The starting design is a 64-residue minibinder of three helices, set against a Kazal-type serine protease inhibitor domain-containing protein from Nannocystis sp.

Target: MLSFAVAGCDAPPDPGPAAAQDREGEPVPGGPCLSSKECVVEEYCLTPEGECGREGLCTPVPAECDRTRAPVCSCDGGNFNNSCNAAQAKQSVDFAGNCPPPSCTSNAQCGATEYCATATGACGSTGACQARPVSCSGLWKPVCGCNGKTYANACKAAQVGVPVKFTGTC

Starting design: NKIPREDLERLLELFKKVFAAARELREGGSESYEEYLRNFEELFELAEKNGISLQEVMRLLREQ

Computed backbone of the complex, before any changes:
């Protein structure tokens, strides 16, 4: 907008579009970007859902988010309660829903509080990293772990990172 | 690629709406975030449809 660039008096958009300095290396508020390094402080390079790594726009980091539960998986594989929370962490959304757990063949491929969970009876197969339960009931519903040990219930086996071979005592 | 005049006008309009929503977002209005996302996603999709980068759309906006 030519009058926008010249006038600047009426409620113009942010100082970016018409009068934006386009000297190489200087960030432009709200301008196109390929990485957050191209954005002013308090902005990040937002890409549309599913377009990780594409050209985006420098977008203000939201100061506050409501507590809406609409889980998203960010472009770097983070789980967030909603897209606004991802934006607070300067992350664009890859897709709606939680990130899929990484696949694994051993506990060593999972985080320190996770284990490689396989389906019951599928010991030694490819599994998915799952969180280890923090606490378990004392309920007696025994399972035989893939390590040949009996556990009081499946939660107790998972707590120590052992997938279930079958229900019941070994 | 030649951009239909209708699409070019819509691209410029959407970019203006995105900047207006960004201004409100900077002022601490959290309700502006969804408006920003909606307009930005439409802008991106229309730009992709027409094979034009957001940088080029911004350049055209500044030439008005």
């Amino acid at each position: 907008m030519l009058s926008f660039a010249v006038a600047g008096c009426d409620a113009p958009p942010d100082p970016g579009p018409a009068a934006a300095q386009d000297r190489e290396g200087e960030p432009v508020p709200g301008g196109p970007c390929l990485s957050s390094k191209e954005c002013v402080v308090e902005e990040y390079c937002l890409t549309p859902e599913g377009e990780c790594g594409r050209e985006g726009l420098c977008t203000p980091v939201p100061a506050e988010c409501d507590r809406t539960r609409a889980p998203v998986c960010s472009c770097d594989g983070g789980n967030f309660n909603n897209s606004c929370n991802a934006a607070q962490a300067k992350q664009s959304v890859d897709f709606a829903g939680n990130c899929p757990p990484p696949s694994c063949t051993s506990n060593a491929q999972c985080g320190a509080t996770e284990y490689c969970a396989t389906a019951t009876g599928a010991c030694g197969s490819t599994g998915a990293c799952q969180a280890r339960p923090v606490s378990c009931s004392g309920l007696w519903k025994p399972v035989c772990g893939c390590n040949g040990k009996t556990y009081a219930n499946a939660c107790k086996a998972a707590q120590v990172g052992v997938p279930v071979k079958f229900t019941g005592t070994c | 690629n030649k951009i239909p005049r209708e699409d070019l006008e819509r691209l410029l309009e959407l970019f203006k709406k995105v900047f207006a929503a960004a201004r409100e977002l900077r002022e601490g209005g959290s309700e502006s975030y969804e408006e920003y996302l909606r307009n930005f996603e439409e802008l991106f999709e229309l730009a992709e449809k027409n094979g034009i980068s957001l940088q080029e759309v911004m350049r055209l906006l500044r030439e008005q």

Helix 2 of the binder lays Y33, Y36, F40 and F44 across the target, from the helix bearing C84 and A87, over strand residues L46, L57 and T59, to the loop at P48. Helix 1 covers the target's G30, L57 and P60, while helix 3 rests on its P32. Binder R26 and E48 form salt bridges with target E43 and R54, respectively. All structures and outcomes here are predictions from a model, untested by experiment.

## Design 1

The combination A22N, R26Y, F40W and Q64M is strongly disfavored by the calculation. It has no reliable pose, so the cause is hard to locate. In the parent sequence, A22 and R26 lie against target P60, F40 sits among target L46, P48 and L57, and Q64 has no lasting contact. Larger side chains at 22 or 40 may crowd the interface, and tyrosine cannot keep arginine's salt bridge.

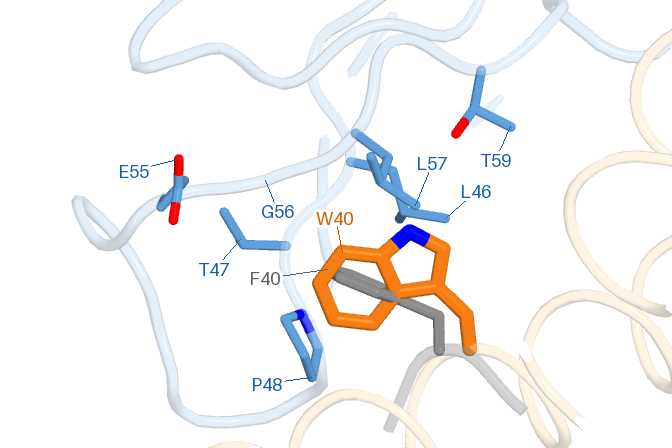
F40W near target L46, P48 and L57, with the old side chain gray, the new one orange and target residues blue. In every panel, a dashed line is a polar contact in that particular model; the text counts only contacts that most of the models share.

## Design 2

L25M with E41K is computed to be highly favorable, and becomes the parent sequence. Leucine meets target P60, whereas the longer, flexible methionine reaches P62 as well, plausibly covering more nonpolar surface. Binder Y33 also gains a hydrogen bond to the backbone of target S83. K41 makes no persistent contact, but it removes an acid that grazed target P48 and E49, so either change could contribute.

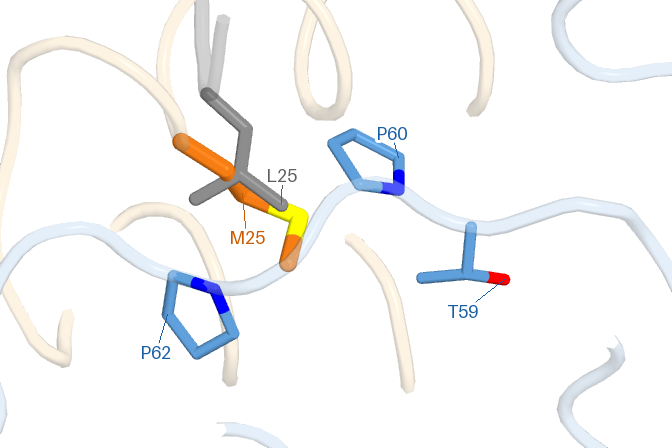
L25M beside target T59, P60 and P62.

## Design 3

Y36E and L54V together are computed to be very unfavorable, and no dependable pose emerges. Binder Y36 had packed against target L46 and T59, hydrogen-bonding to the latter, while binder L54 lay against target P32 and E55 through L57. Glutamate probably brings charge onto a largely nonpolar patch, and valine has less reach than leucine.

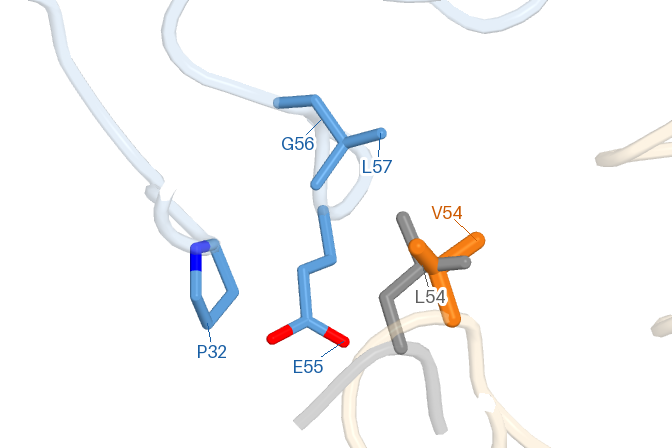
L54V with target P32, E55, G56 and L57.

## Design 4

The pair Y33W and E34K is favored by the calculation and is carried forward. Tryptophan keeps tyrosine's contacts with target P62, S83, C84 and A87, still hydrogen-bonds to S83, and extends to L46. Next door, a glutamate that only brushed target S83 becomes a lysine paired with target D66. Both the broader ring and the complementary charge are plausible gains.

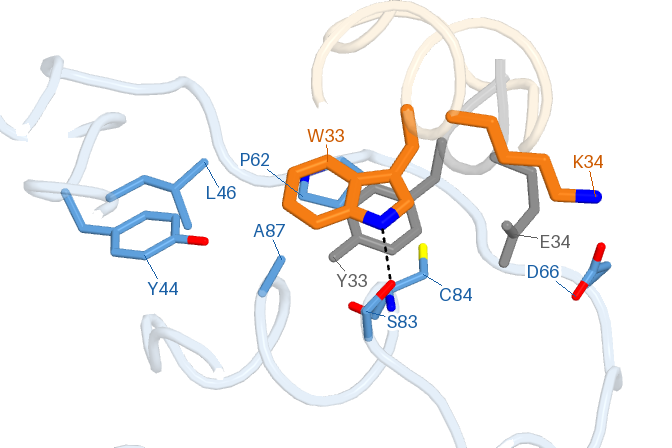
Y33W and E34K among target L46, P62, D66, S83, C84 and A87.

## Design 5

Q55F with E63I is computed to be about neutral, so the parent sequence stays. Phenylalanine keeps glutamine's contact with target P32 and adds C33 and L34, but the backbone hydrogen bond to target E55 goes. Binder position 63 loses its contact with target M1. These gains and losses may cancel, or simply matter little.

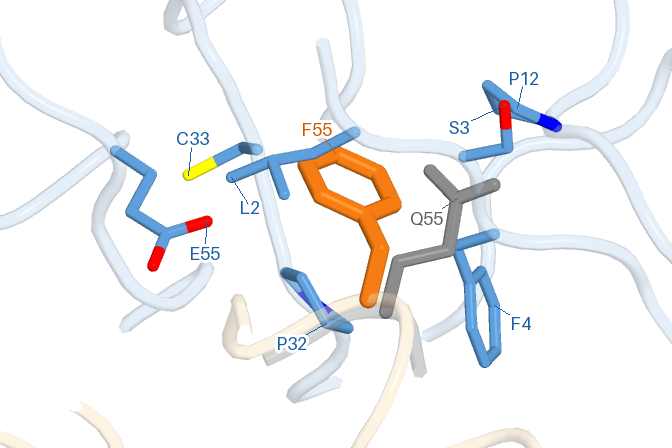
Q55F with target residues including P32, C33 and E55.

## Design 6

The calculation heavily disfavors M25W, W33Y, F40Y and F44Y in combination. With no trustworthy pose, only the old contacts offer clues. Returning to tyrosine at binder 33 may give up target L46, and tryptophan at 25 puts a rigid ring where methionine fitted along target P60 and P62. The hydroxyls at 40 and 44, around target P48, could be costly if buried without partners.

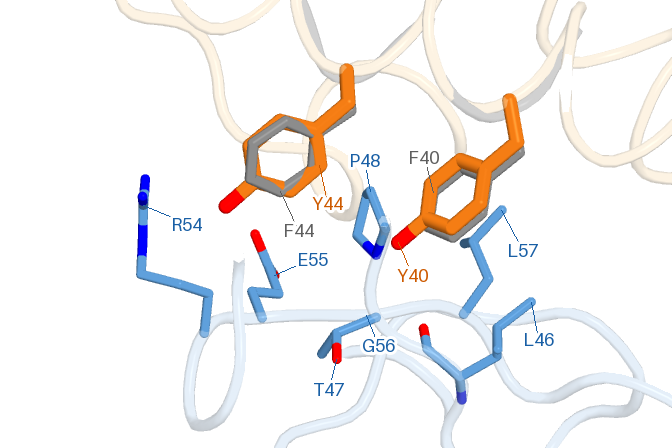
F40Y and F44Y laid onto the parent sequence's pose, near target L46, P48, R54 and L57.

## Design 7

A22V plus R59L is neither favored nor disfavored to any clear degree, and is not kept. Valine adds target G30 to alanine's contact with P60, while binder position 59 lets go of target F4. The pose shifts: helix 1 gains contacts with target P29, P32 and L57, but binder M25 loses target P62 and its backbone hydrogen bond with A63, and W33 loses L46. The binder seems to trade one set of contacts for another.

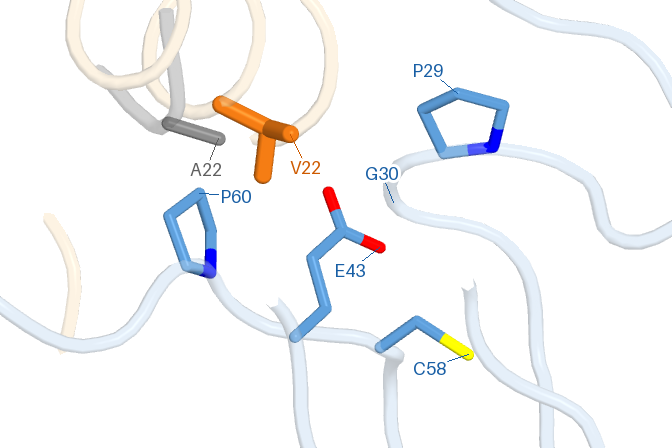
A22V near target P29, G30 and P60.

## Design 8

M25Q and S53E are computed to be strongly unfavorable. Glutamine resembles methionine in length, but its polar amide only grazes target P62, and the P60 packing and A63 backbone bond disappear. Binder E53 brings negative charge close to target E55, which serine barely reached. The salt bridges from binder R26 and K34 also go. Poorer nonpolar packing and repulsion probably outweigh the contacts gained elsewhere.

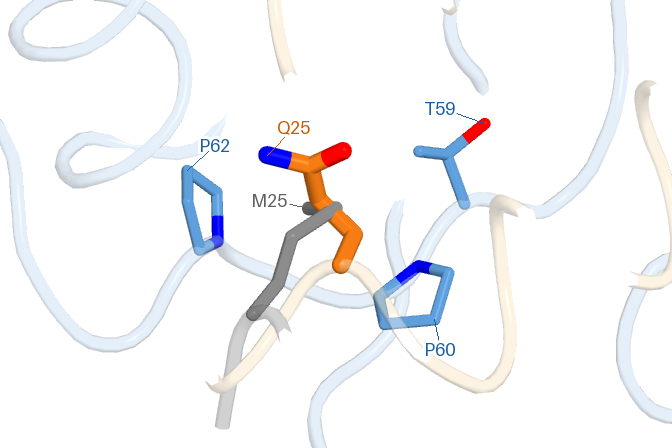
M25Q beside target T59, P60 and P62.

## Design 9

Making M25F, Y36D, F44R and E48Y at once is sharply disfavored by the calculation. No convincing pose is found. Two binder rings, Y36 on target L46 and T59 and F44 on target P48, give way to charged groups, a likely loss of packing. The parent sequence's salt bridge from E48 to target R54 is no longer possible, and the fit of F25 on the target prolines is unknown.

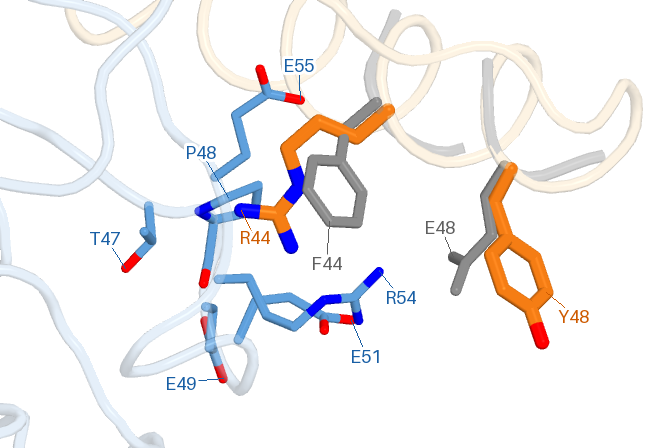
F44R and E48Y laid onto the parent sequence's pose, near target P48, E51, R54 and E55.

## Design 10

Y36T with L43V is computed to be highly unfavorable. Threonine retains a hydroxyl but appears too short to replace tyrosine on target L46 and T59, and valine loses leucine's faint contact with target L57. The binder shifts, bringing W33 onto target T59 and L37 onto L46, but giving up its bonds to target A63, S83 and D66. This suggests that the ring at 36 helps hold the whole pose.

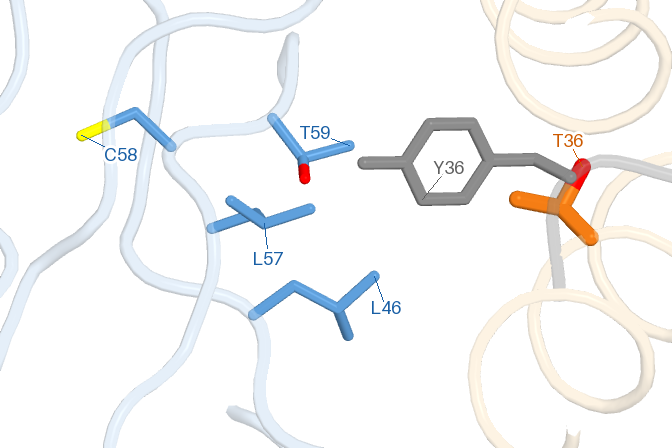
Y36T with target L46, L57, C58 and T59.

## Design 11

The set F19L, R26A, E45A and E48R is favored by the calculation and becomes the parent sequence. Binder E48 had paired with target R54 but also sat near target E51; arginine now forms a salt bridge with that acid. Binder F44 moves from target E51 and R54 toward E55, G56 and L57. L19 keeps the contact with target G30, and position 45 remains off the interface. A26 surrenders the salt bridge to target E43, which is evidently dispensable here. The charge reversal is an appealing explanation, though it is not isolated.

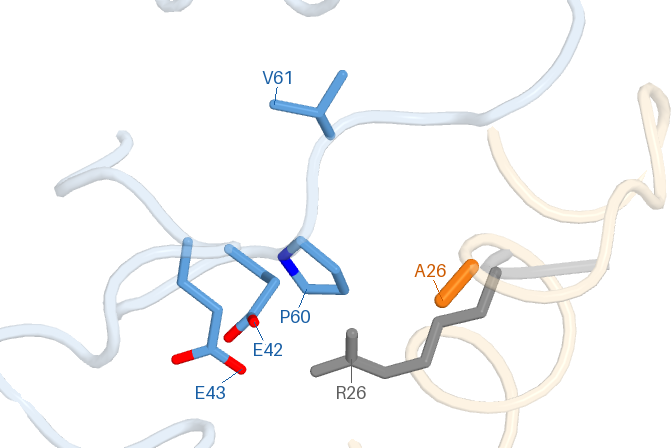
R26A near target E42, E43, P60 and V61.

## Design 12

L37S and L54N are computed to be unfavorable. Binder L37 only brushed target L46 and S83, and serine loses even that. The clearer loss is at binder 54, where leucine packed against target P32 and L57 and asparagine hardly meets them. A polar amide seems a poor match for those hydrocarbon side chains.

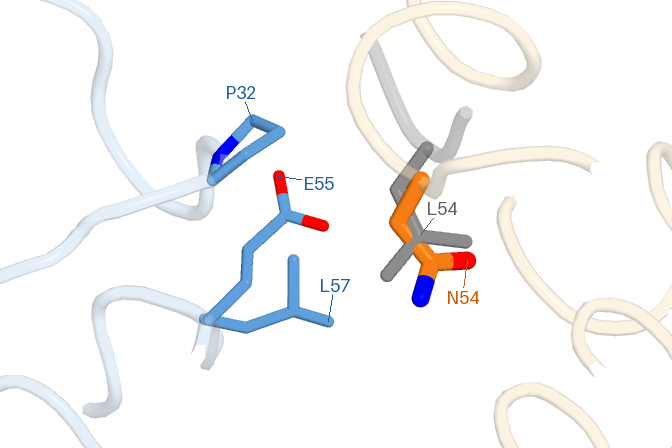
L54N with target P32, E55 and L57.

## Design 13

G28Y combined with L54S is strongly disfavored. Tyrosine, replacing a loop glycine that skimmed target A63 and E64, packs on P60 and makes a backbone hydrogen bond with A63. Serine leaves target P32 and L57 and hydrogen-bonds to E51. In this shifted pose, binder F15, L19 and A22 lose target L57, G30 and P60, respectively. The new contacts apparently cannot make up for that displacement of helix 1.

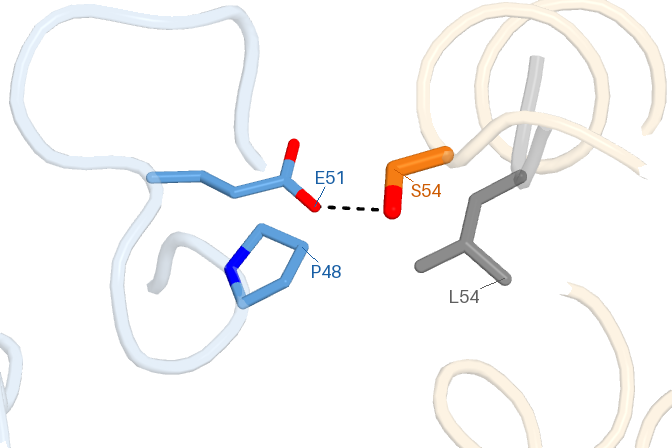
L54S near target P48 and E51, with the old binder laid onto the new pose.

## Design 14

For G28I with F44L, the computed effect is very unfavorable. Binder I28 finds no stable contact, and its branched side chain may strain a loop that suits glycine. Leucine at binder 44 keeps target P48 and touches E51, but loses phenylalanine's spread over E55, G56 and L57. Binder R48 also ends up near the like charge of target R54. Either change could be responsible.

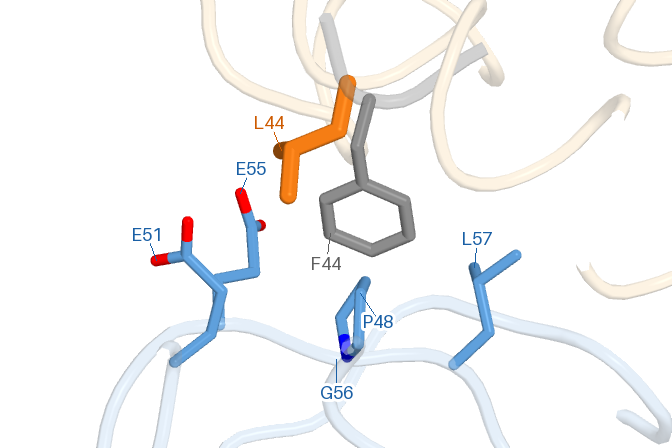
L44 replacing F44 among target P48, E51, E55, G56 and L57.

## Design 15

L54N, now with Q55R, is disfavored by the calculation. Arginine lies on target P32 much as glutamine did, while asparagine again makes only glancing contact with target P32 and L57. Seeing the same loss alongside two different companion changes strengthens the inference that binder position 54 needs nonpolar bulk.

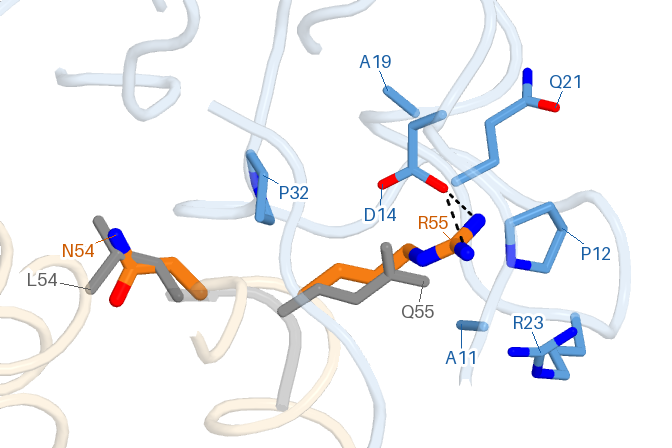
Q55R and L54N with target residues including D14, R23 and P32.

## Design 16

M25W and K34Y together are computed to be unfavorable. Despite its size, tryptophan packs only on target P60, losing methionine's P62 contact and backbone bond to A63. Tyrosine exchanges lysine's salt bridge with target D66 for light contacts around D66, T68 and S83. Shape and charge seem to count for more than bulk at these positions.

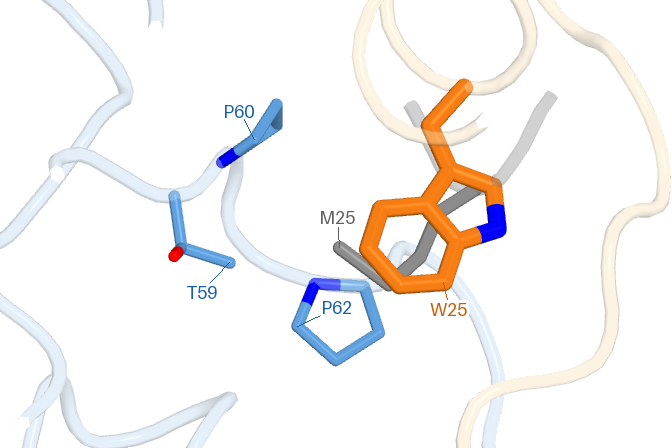
M25W beside target T59, P60 and P62.

## Design 17

The calculation disfavors A22P with K34A. Proline still meets target P60, but it lacks the amide hydrogen a helix needs and may distort helix 1. Consistent with that, nearby binder M25 loses target P62 and the A63 backbone bond. Alanine at 34 also forfeits the salt bridge to target D66, so the blame cannot be divided.

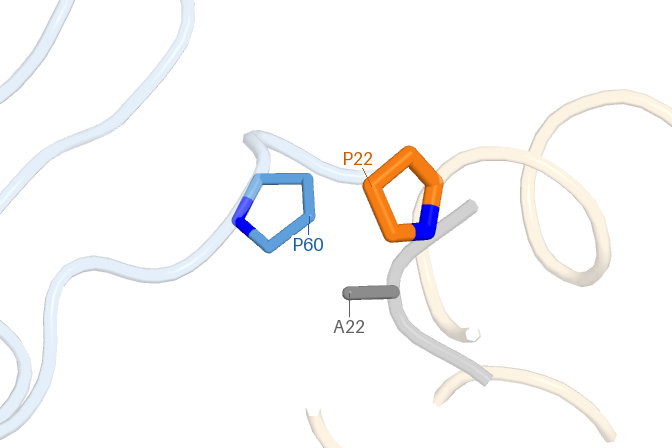
A22P against target P60.

## What the target wants

The best overall is design 11, strongly favored over the start and with a confidently predicted interface. It carries F19L, L25M, R26A, Y33W, E34K, E41K, E45A and E48R.

Final design: NKIPREDLERLLELFKKVLAAAREMAEGGSESWKEYLRNFKELFALARKNGISLQEVMRLLREQ

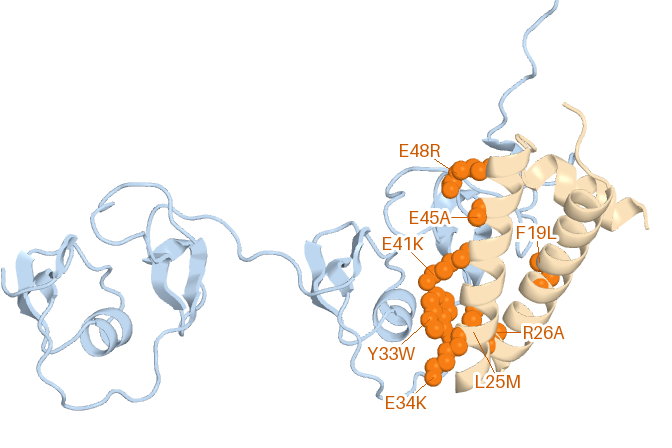
The final complex, with the target pale blue, the binder pale orange and side chains that differ from the start as orange spheres.

The predictions favor an aromatic face on binder helix 2: tryptophan at 33 between target L46, P62 and the S83 helix, tyrosine at 36 on target L46 and T59, and phenylalanines at 40 and 44 around target P48 and L57. Flanking this, they favor flexible, nonpolar methionine at binder 25 on target P60 and P62, a small helix-compatible residue at 22, and leucine at 54 on target P32 and L57. At the edges, they favor positive charge at binder 34 and 48, facing target D66 and E51.

Since changes always came in groups, these preferences are inferences. The designs computed to be unfavorable suggest avoiding short or charged replacements for the central rings, smaller or polar residues at binder 54, an amide or ring at 25, proline at 22, bulk at loop glycine 28, and an added acid near target E55.